A protein made of helices offers a binder an awkward mix of chemistry. At this site, hydrophobic side chains lie among charged and polar ones, so a partner has to cover the greasy patches without stranding a charge or a hydrogen-bonding group away from water. The target here was a four helix bundle protein from a Saprospiraceae bacterium, and the binder was a nanobody.

Target sequence: MTLESVNENPVLRHTFEFALLVDAYTAHLYELRRYDLARQLFRSGTSIGANVFEAQHPESRQDFVHKMKIAAKEAAETNFWLLICQHRPGYPPCDHLIAKLDEINRLLSAIISSSKKAKPD

Starting nanobody: QVQLVESGGGLVQAGDSLRLSCAASGRTSDIWLLGWFRQAPGKERERVASILANGDYTDYADSVKGRFTISRDNAKRTLYLQMNTLKPEDTAVYYCAASSYSFKTYWGQGTQVTVSS

Backbone model:
Amino acid sequence: MTLESVNENPVLRHTFEFALLVDAYTAHLYELRRYDLARQLFRSGTSIGANVFEAQHPESRQDFVHKMKIAAKEAAETNFWLLICQHRPGYPPCDHLIAKLDEINRLLSAIISSSKKAKPD
Amino acid sequence: QVQLVESGGGLVQAGDSLRLSCAASGRTSDIWLLGWFRQAPGKERERVASILANGDYTDYADSVKGRFTISRDNAKRTLYLQMNTLKPEDTAVYYCAASSYSFKTYWGQGTQVTVSS
């Protein structure tokens, strides 16, 4: 998998880019000694893309959809952590992460919905 | 397995419009994502536009936003790229692409678009 390959597919591209943003943001949280939240946000935020990358080698169409659903669950958890960051004084700004995550949620929802409608006869 | 054939390329002047078509055949039931890519001489292939097979999501490269529109016709198994306000920088071979649920991508042979100033 090359960076060019990731850029060619929107779900791979957006979730990879988000993982990099999460990495940078949580590094800042470590500098501020917010270790517990940083660990949780890092895990959930990078897991979105990890599950999407695993979907490149699915055992079936249903397995592909399952991995997309897992990514969506991680996105929901990540949203919860980012809302905490947004509402706590002294935390770095995270509106750009929330906006990017909203875009990812729309894409994952569309992929999951599309896979249900495109069932074979 | 999946075959893609582009058409509609040609030589046009800056400011003109052109519509590319891509006919898909073969085992297309597992295709979830369709797209257009382009490659100019001496450059790497770049993404132009993508659309989900059901049409619910589109994505465009910044360089073409507002000028190009991707669309599809399921009944005809055809993908389109409407290119408006063409610029010399849009000169490239344009490729149709289709991705299966495993992210395996099938490519067409390409169609040349040349935009003269």
């Amino acid at each position: 998998m090359t960076l060019e390959s990731v850029n060619e597919n929107p779900v791979l591209r957006h979730t990879f880019e988000f993982a990099l943003l999460v990495d940078a943001y949580t590094a800042h949280l470590y500098e501020l000694r917010r270790y517990d939240l940083a660990r949780q946000l890092f895990r959930s935020g990078t897991s979105i893309g990890a599950n999407v990358f695993e979907a490149q080698h699915p055992e079936s169409r249903q397995d592909f959809v399952h991995k997309m659903k897992i990514a969506a669950k991680e996105a929901a958890e990540t949203n919860f952590w980012l809302l905490i960051c947004q509402h706590r004084p002294g935390y770095p700004p995270c509106d750009h992460l929330i906006a990017k995550l909203d875009e990812i949620n729309r894409l994952l929802s569309a992929i999951i919905s599309s896979s249900k409608k495109a069932k074979p006869d | 397995q999946v075959q893609l054939v582009e058409s509609g390329g040609g030589l046009v002047q800056a400011g003109d419009s052109l519509r590319l078509s891509c006919a898909a055949s073969g085992r297309t039931s597992d295709i979830w994502l369709l797209g257009w890519f382009r490659q100019a001489p001496g450059k790497e292939r770049e993404r132009v536009a993508s659309i989900l097979a059901n049409g619910d999501y589109t994505d465009y490269a910044d360089s073409v936003k507002g000028r190009f529109t991707i669309s599809r016709d399921n009944a005809k198994r055809t993908l389109y790229l409407q290119m408006n306000t063409l610029k010399p920088e849009d000169t490239a071979v344009y490729y149709c692409a289709a991705s299966s649920y495993s992210f395996k991508t099938y490519w067409g042979q390409g169609t040349q678009v040349t935009v003269s100033s």

Residues are numbered sequentially along each chain, without an antibody numbering scheme. All structures and changes in binding were predicted by computer, and nothing was measured at the bench. A script made each variant from the best design so far, and edits were carried forward only when the variant beat that design.

The first edit, S99T, was in the nanobody's CDR3 loop, where Ser99 had no stable contact with the target. Computed binding went up, and the edit was kept. Thr99 only grazed the target's Asn9, but the binder's Tyr101 now reached Ser115 and its Phe103 reached Leu12. The branched threonine may have helped position the loop.

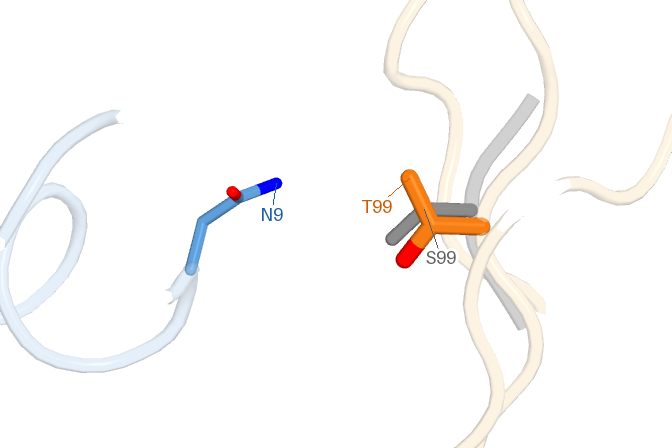
S99T beside the target's Asn9, with the old side chain in gray, the new one in orange and target residues in blue. Only one of the repeated predictions is pictured each time, with dashes for its possible hydrogen bonds; some don't hold up in repeat predictions, and the text doesn't count them.

In CDR1, S29D put a negative charge on a position that had rested against the target's Pro120. Predicted affinity was essentially unchanged. Asp29 brushed Arg61, Lys119 and Asp121 on the target without forming a salt bridge.

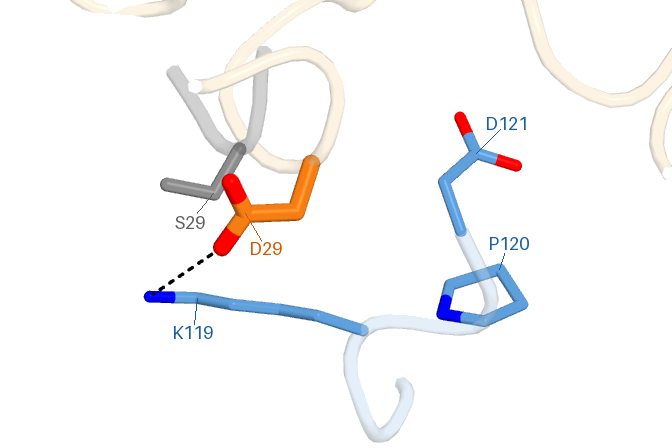
S29D with the target's Lys119, Pro120 and Asp121.

L33N+F103W changed two hydrophobic residues. Leu33 in CDR1 had sat on the target's Pro10, and Phe103 in CDR3 against Leu12, Ala55, Gln56 and Phe64. The pair was predicted to weaken binding. Trp103 added contacts with Asn9 and Met68, and Asn33 still touched Pro10, but the salt bridge from the binder's Arg45 to the target's Glu8 disappeared. A polar amide may be a poor cover for a proline ring.

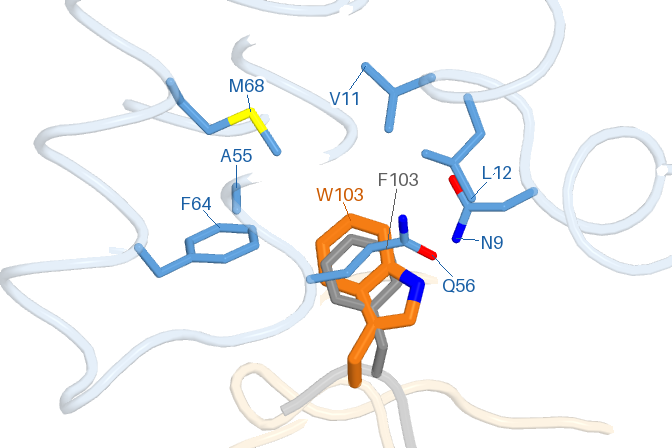
F103W among the target's Asn9, Leu12, Ala55, Gln56, Phe64 and Met68.

S102R+F103W paired the same tryptophan with a change at Ser102, which had lightly touched the target's Gln56 and Pro58. This variant was predicted to stabilize the complex and became the best design so far. Arg102 stayed peripheral, while Trp103 kept the phenylalanine's partners, added Asn9 and hydrogen-bonded to the backbone of Ala55. An indole offers both a broad ring and an NH donor, a plausible explanation, although neither edit was tested alone.

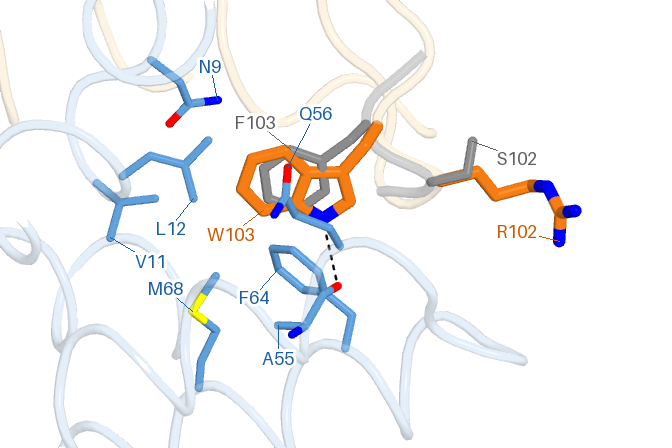
S102R+F103W with the target's Asn9, Leu12, Ala55, Gln56 and Phe64.

Y101W+W103L replaced that tryptophan and enlarged Tyr101, which had lain against the target's Arg61, Phe64 and Ser115. Computed binding fell sharply. Leu103 reached only Gln56, and Trp101 lost Ser115. Leucine was probably too small for the space and could not make the hydrogen bond, though Trp101 may have contributed.

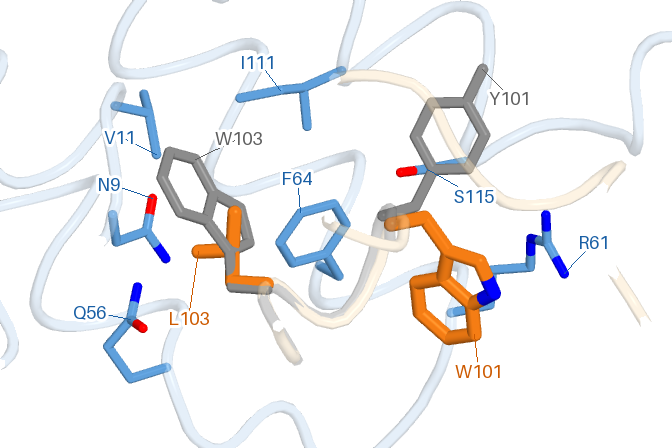
Y101W+W103L near the target's Gln56, Arg61, Phe64 and Ser115, with the old binder laid onto the new pose.

L33M swapped the leucine on the target's Pro10 for an unbranched side chain of similar size. The calculation disfavored it. Met33 still covered Pro10, but contacts with Leu107, Ser115 and Pro120 were lost elsewhere, suggesting that leucine's shape mattered as well as its hydrophobicity.

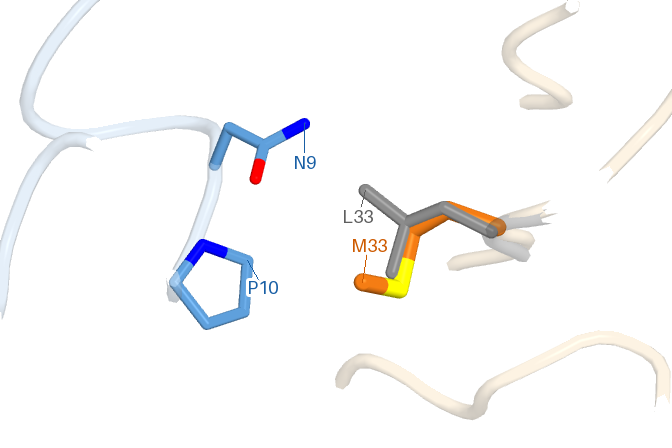
L33M beside the target's Asn9 and Pro10.

D56Q+Y57P altered CDR2. Asp56 had just grazed the target's Ala110, whereas Tyr57 had hydrogen-bonded to His14 and Glu103 and leaned on Leu107. Predicted affinity was much lower. Gln56 of the binder remained marginal, and Pro57 made no lasting contact. Proline has neither tyrosine's reach nor its hydroxyl, and it may also have distorted the backbone.

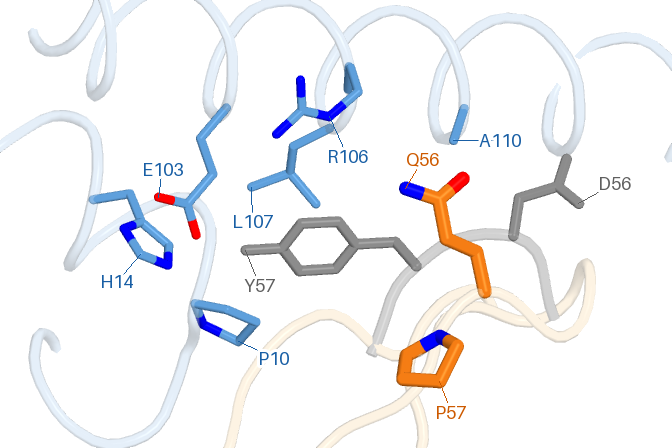
D56Q+Y57P with the target's His14, Glu103, Leu107 and Ala110.

T28H+W103N replaced Thr28, a CDR1 residue hydrogen-bonded to the target's Asp121, along with the tryptophan lying against Leu12, Ala55 and Phe64. The variant was predicted to destabilize the complex. His28 held Asp121 through its backbone, and Asn103 hydrogen-bonded to the target's Gln56 but gave up Asn9, Leu12 and Ala55. The new polar contacts apparently could not make up for the missing ring.

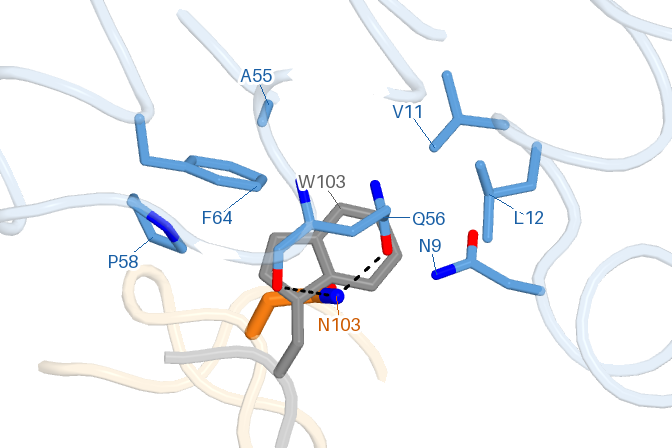
W103N among the target's Leu12, Ala55, Gln56, Pro58 and Phe64.

S50Y enlarged a small CDR2 residue that had touched the target's Pro10. Computed binding went down. Tyr50 spread across Glu8, Asn9 and Pro10 and hydrogen-bonded to the Glu8 backbone, but the binder's Trp32 lost Val11 and its Asp59 lost Pro10. The ring may have crowded out its neighbors.

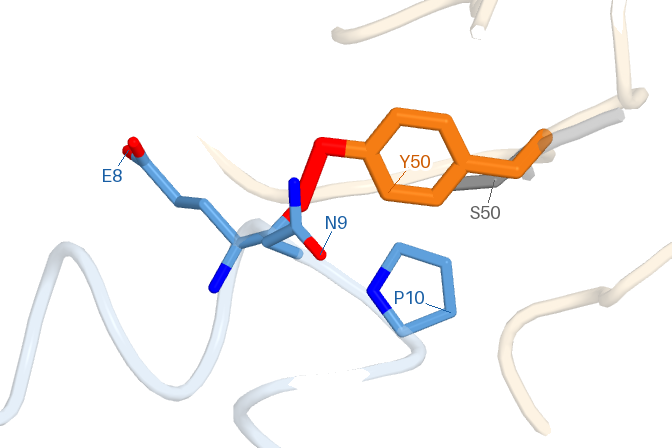
S50Y with the target's Glu8, Asn9 and Pro10.

T28V+S29T changed the residues touching Asp121 and Pro120 at the target's tail. It made no real difference to predicted affinity. Val28 lost contact, while the backbone of Thr29 hydrogen-bonded to the target's Arg61. Bonds to this probably flexible tail seemed replaceable.

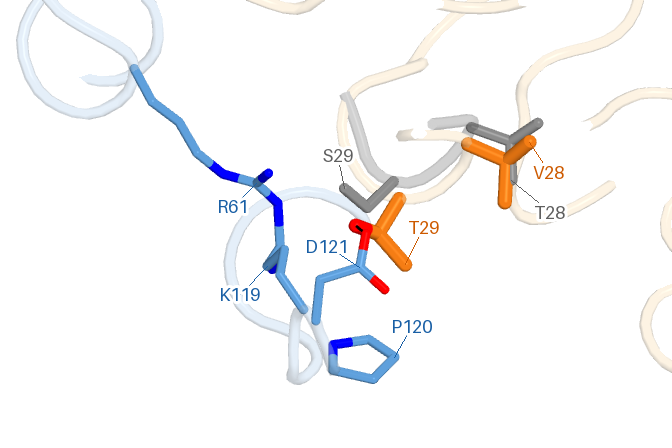
T28V+S29T near the target's Arg61, Lys119, Pro120 and Asp121.

W32I+Y101H shrank two aromatics. Trp32 in CDR1 had spanned the target's Val11, Phe64 and Ile111, and Tyr101 had met Arg61, Phe64 and Ser115. Predicted affinity was lower. Both new residues retained only Phe64, and isoleucine was probably too short to bridge the hydrophobic patch, although the two effects could not be separated.

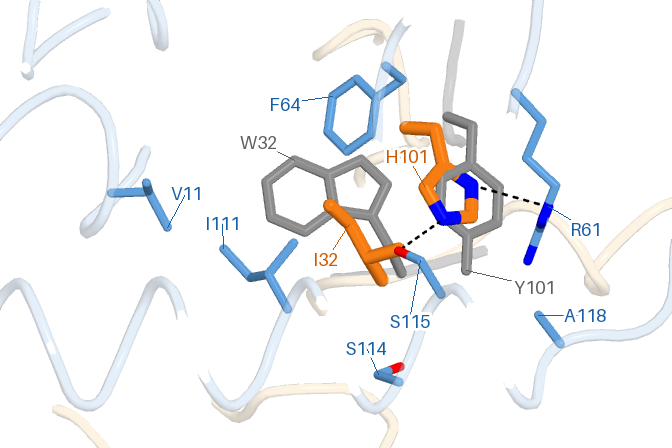
W32I+Y101H with the target's Val11, Arg61, Phe64, Ile111 and Ser115.

Y101Q changed only the tyrosine facing Arg61, Phe64 and Ser115. Computed binding held about level. Gln101 kept those partners and hydrogen-bonded to Arg61 and Ser115, so polar contacts could apparently stand in for a ring here.

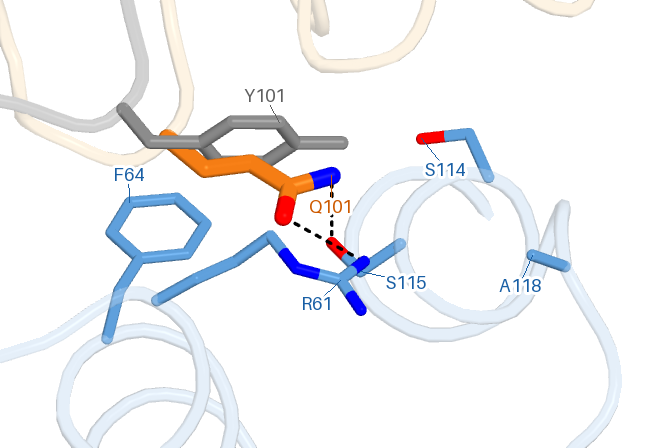
Y101Q beside the target's Arg61, Phe64 and Ser115.

L33Y put an aromatic ring where leucine had covered the target's Pro10. It was strongly disfavored by the calculation. Tyr33 touched Asn9 as well as Pro10, while the binder's Ser50 lost its hold on the proline. With asparagine and methionine also faring poorly, the position seemed to need a close fit to leucine's shape.

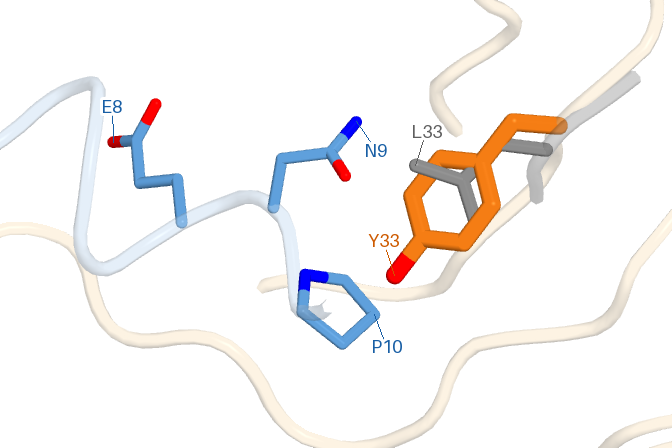
L33Y with the target's Glu8, Asn9 and Pro10.

T28A+Y57V removed the hydroxyls of Thr28, bonded to the target's Asp121, and Tyr57, bonded to His14 and Glu103. The pair was predicted to weaken binding. Ala28 lost contact, and Val57 kept only Leu107. Since an earlier variant had shed the Thr28 bond at no apparent cost, the tyrosine was the likelier loss.

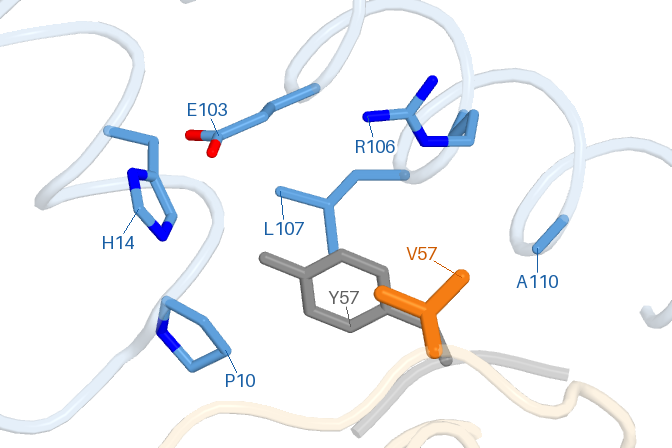
Y57V near the target's His14, Glu103 and Leu107.

W103I was a single edit to the tryptophan that touched the target's Asn9, Leu12, Ala55, Gln56 and Phe64. Computed binding dropped steeply. The prediction gave no reliable arrangement of the complex, so no new contacts could be read from it. Together with the leucine and asparagine variants, this suggested that the site needed a large, flat ring.

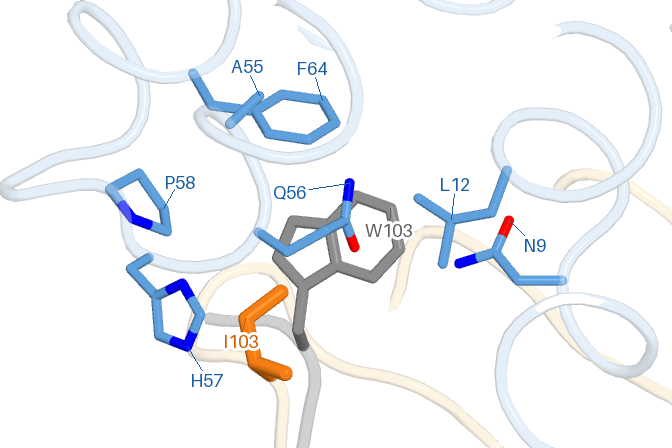
W103I with the target's Asn9, Leu12, Ala55, Gln56 and Phe64.

A53P+Y101H combined an edit at Ala53, a CDR2 residue with no regular target contact, with histidine in place of the tyrosine on Arg61, Phe64 and Ser115. Predicted affinity was higher, and both edits were carried forward. With the binder's Trp32 present this time, His101 kept the tyrosine's partners and added a hydrogen bond to Ser115. Pro53 only skimmed the target's Ser114 but may have stiffened its loop, so either edit could have been responsible.

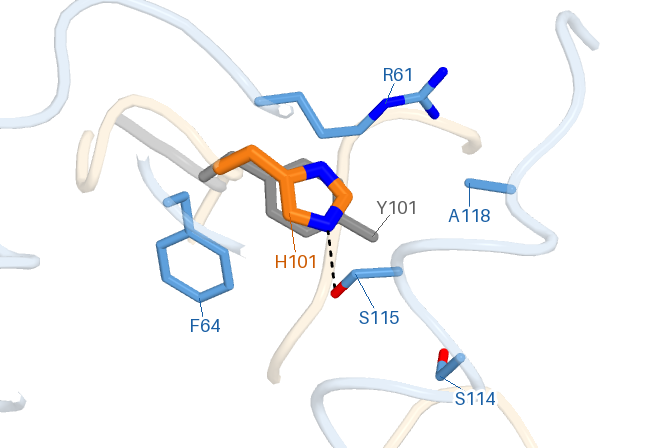
Y101H beside the target's Arg61, Phe64 and Ser115.

Y57F+D59F changed two polar contacts in CDR2. Tyr57 had hydrogen-bonded to the target's His14 and Glu103, while Asp59 had formed a salt bridge with Arg13 and a hydrogen bond with His14. The variant was predicted to destabilize the complex severely. No trustworthy pose emerged, but phenylalanine can make none of these bonds, and dismantling the network was a likely cause.

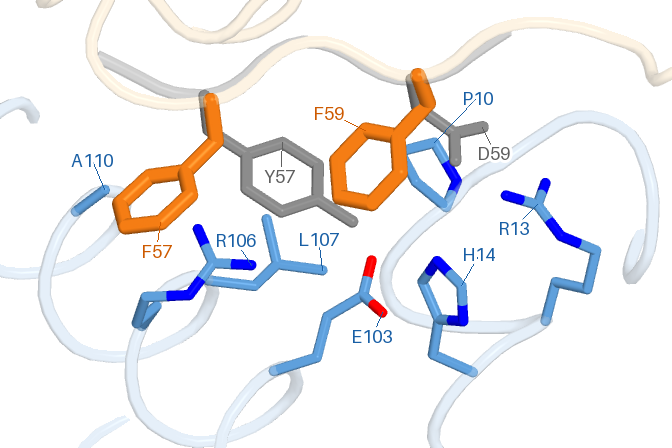
Y57F+D59F near the target's Arg13, His14 and Glu103, with the variant laid onto the earlier design's pose.

L52F+Y57I replaced Leu52, which had rested on the target's Ala110 and Ile111, and the tyrosine that reached His14, Glu103 and Leu107. Computed binding went far down. Phe52 extended to Pro10 and Leu107, while Ile57 shifted to Arg106 and Ala110 with no hydrogen bonds. The extra hydrophobic contact seemingly could not replace those bonds, and the larger ring may itself have fitted badly.

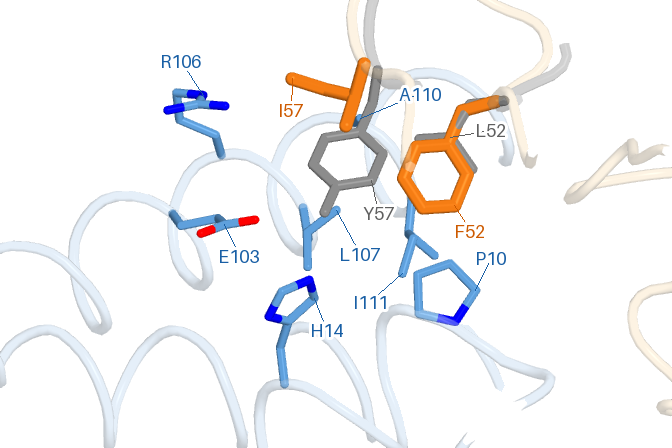
L52F+Y57I with the target's His14, Glu103, Arg106, Leu107, Ala110 and Ile111.

R27Y+S29G edited CDR1, where Arg27 had grazed the target's Asp121 and Ser29 had hydrogen-bonded to the Lys119 backbone. The calculation was indifferent. Tyr27 took over the bond to Lys119 and lay against Asp121, while Gly29 made only faint contacts, so one hold on the tail apparently replaced another.

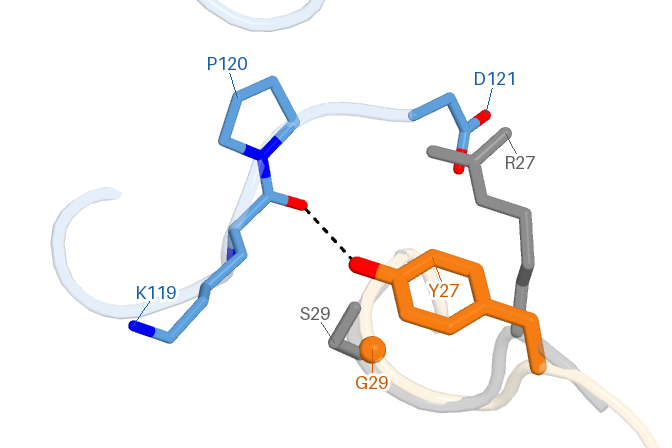
R27Y+S29G beside the target's Lys119, Pro120 and Asp121.

The best design overall carried A53P+S99T+Y101H+S102R+F103W. Its interface was modelled with confidence, and its predicted affinity was far higher than that of the starting nanobody.

Final nanobody: QVQLVESGGGLVQAGDSLRLSCAASGRTSDIWLLGWFRQAPGKERERVASILPNGDYTDYADSVKGRFTISRDNAKRTLYLQMNTLKPEDTAVYYCAATSHRWKTYWGQGTQVTVSS

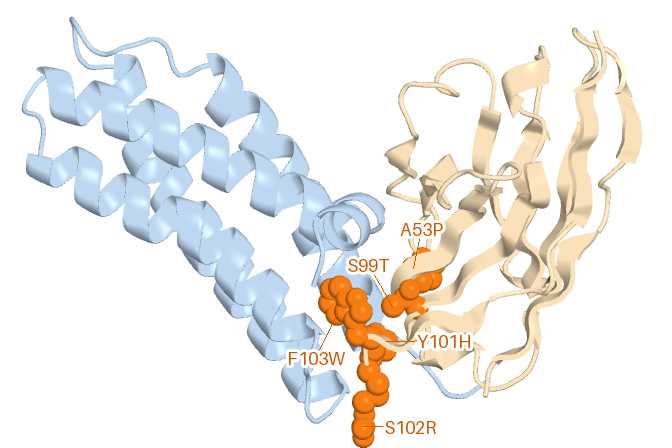
The final complex, with the target in pale blue, the binder in pale orange and side chains that differ from the start as orange spheres.

The predictions favored a hydrophobic center with specific polar contacts around it. At binder position 103 they favored a large aromatic against the target's Leu12, Ala55, Gln56 and Phe64, with tryptophan in the best design. Beside it, Trp32 spanned Val11, Phe64 and Ile111, and Leu52 covered Ala110 and Ile111. The target's Pro10 was best served by Leu33 and a small Ser50.

On the polar side, the calculations favored keeping Tyr57 for the target's His14 and Glu103, and Asp59 for Arg13 and His14, though neither was changed alone. The framework's Arg45 also kept its salt bridge to the target's Glu8. Position 101 accepted tyrosine, glutamine or histidine, all able to lie on Phe64 while offering a polar group near Ser115. Threonine suited position 99, and positions 27 to 29 tolerated several changes without predicted gain. The things to avoid were small or aliphatic residues at 103, extra bulk around Pro10, and trading the polar groups at 57 and 59 for purely hydrophobic side chains.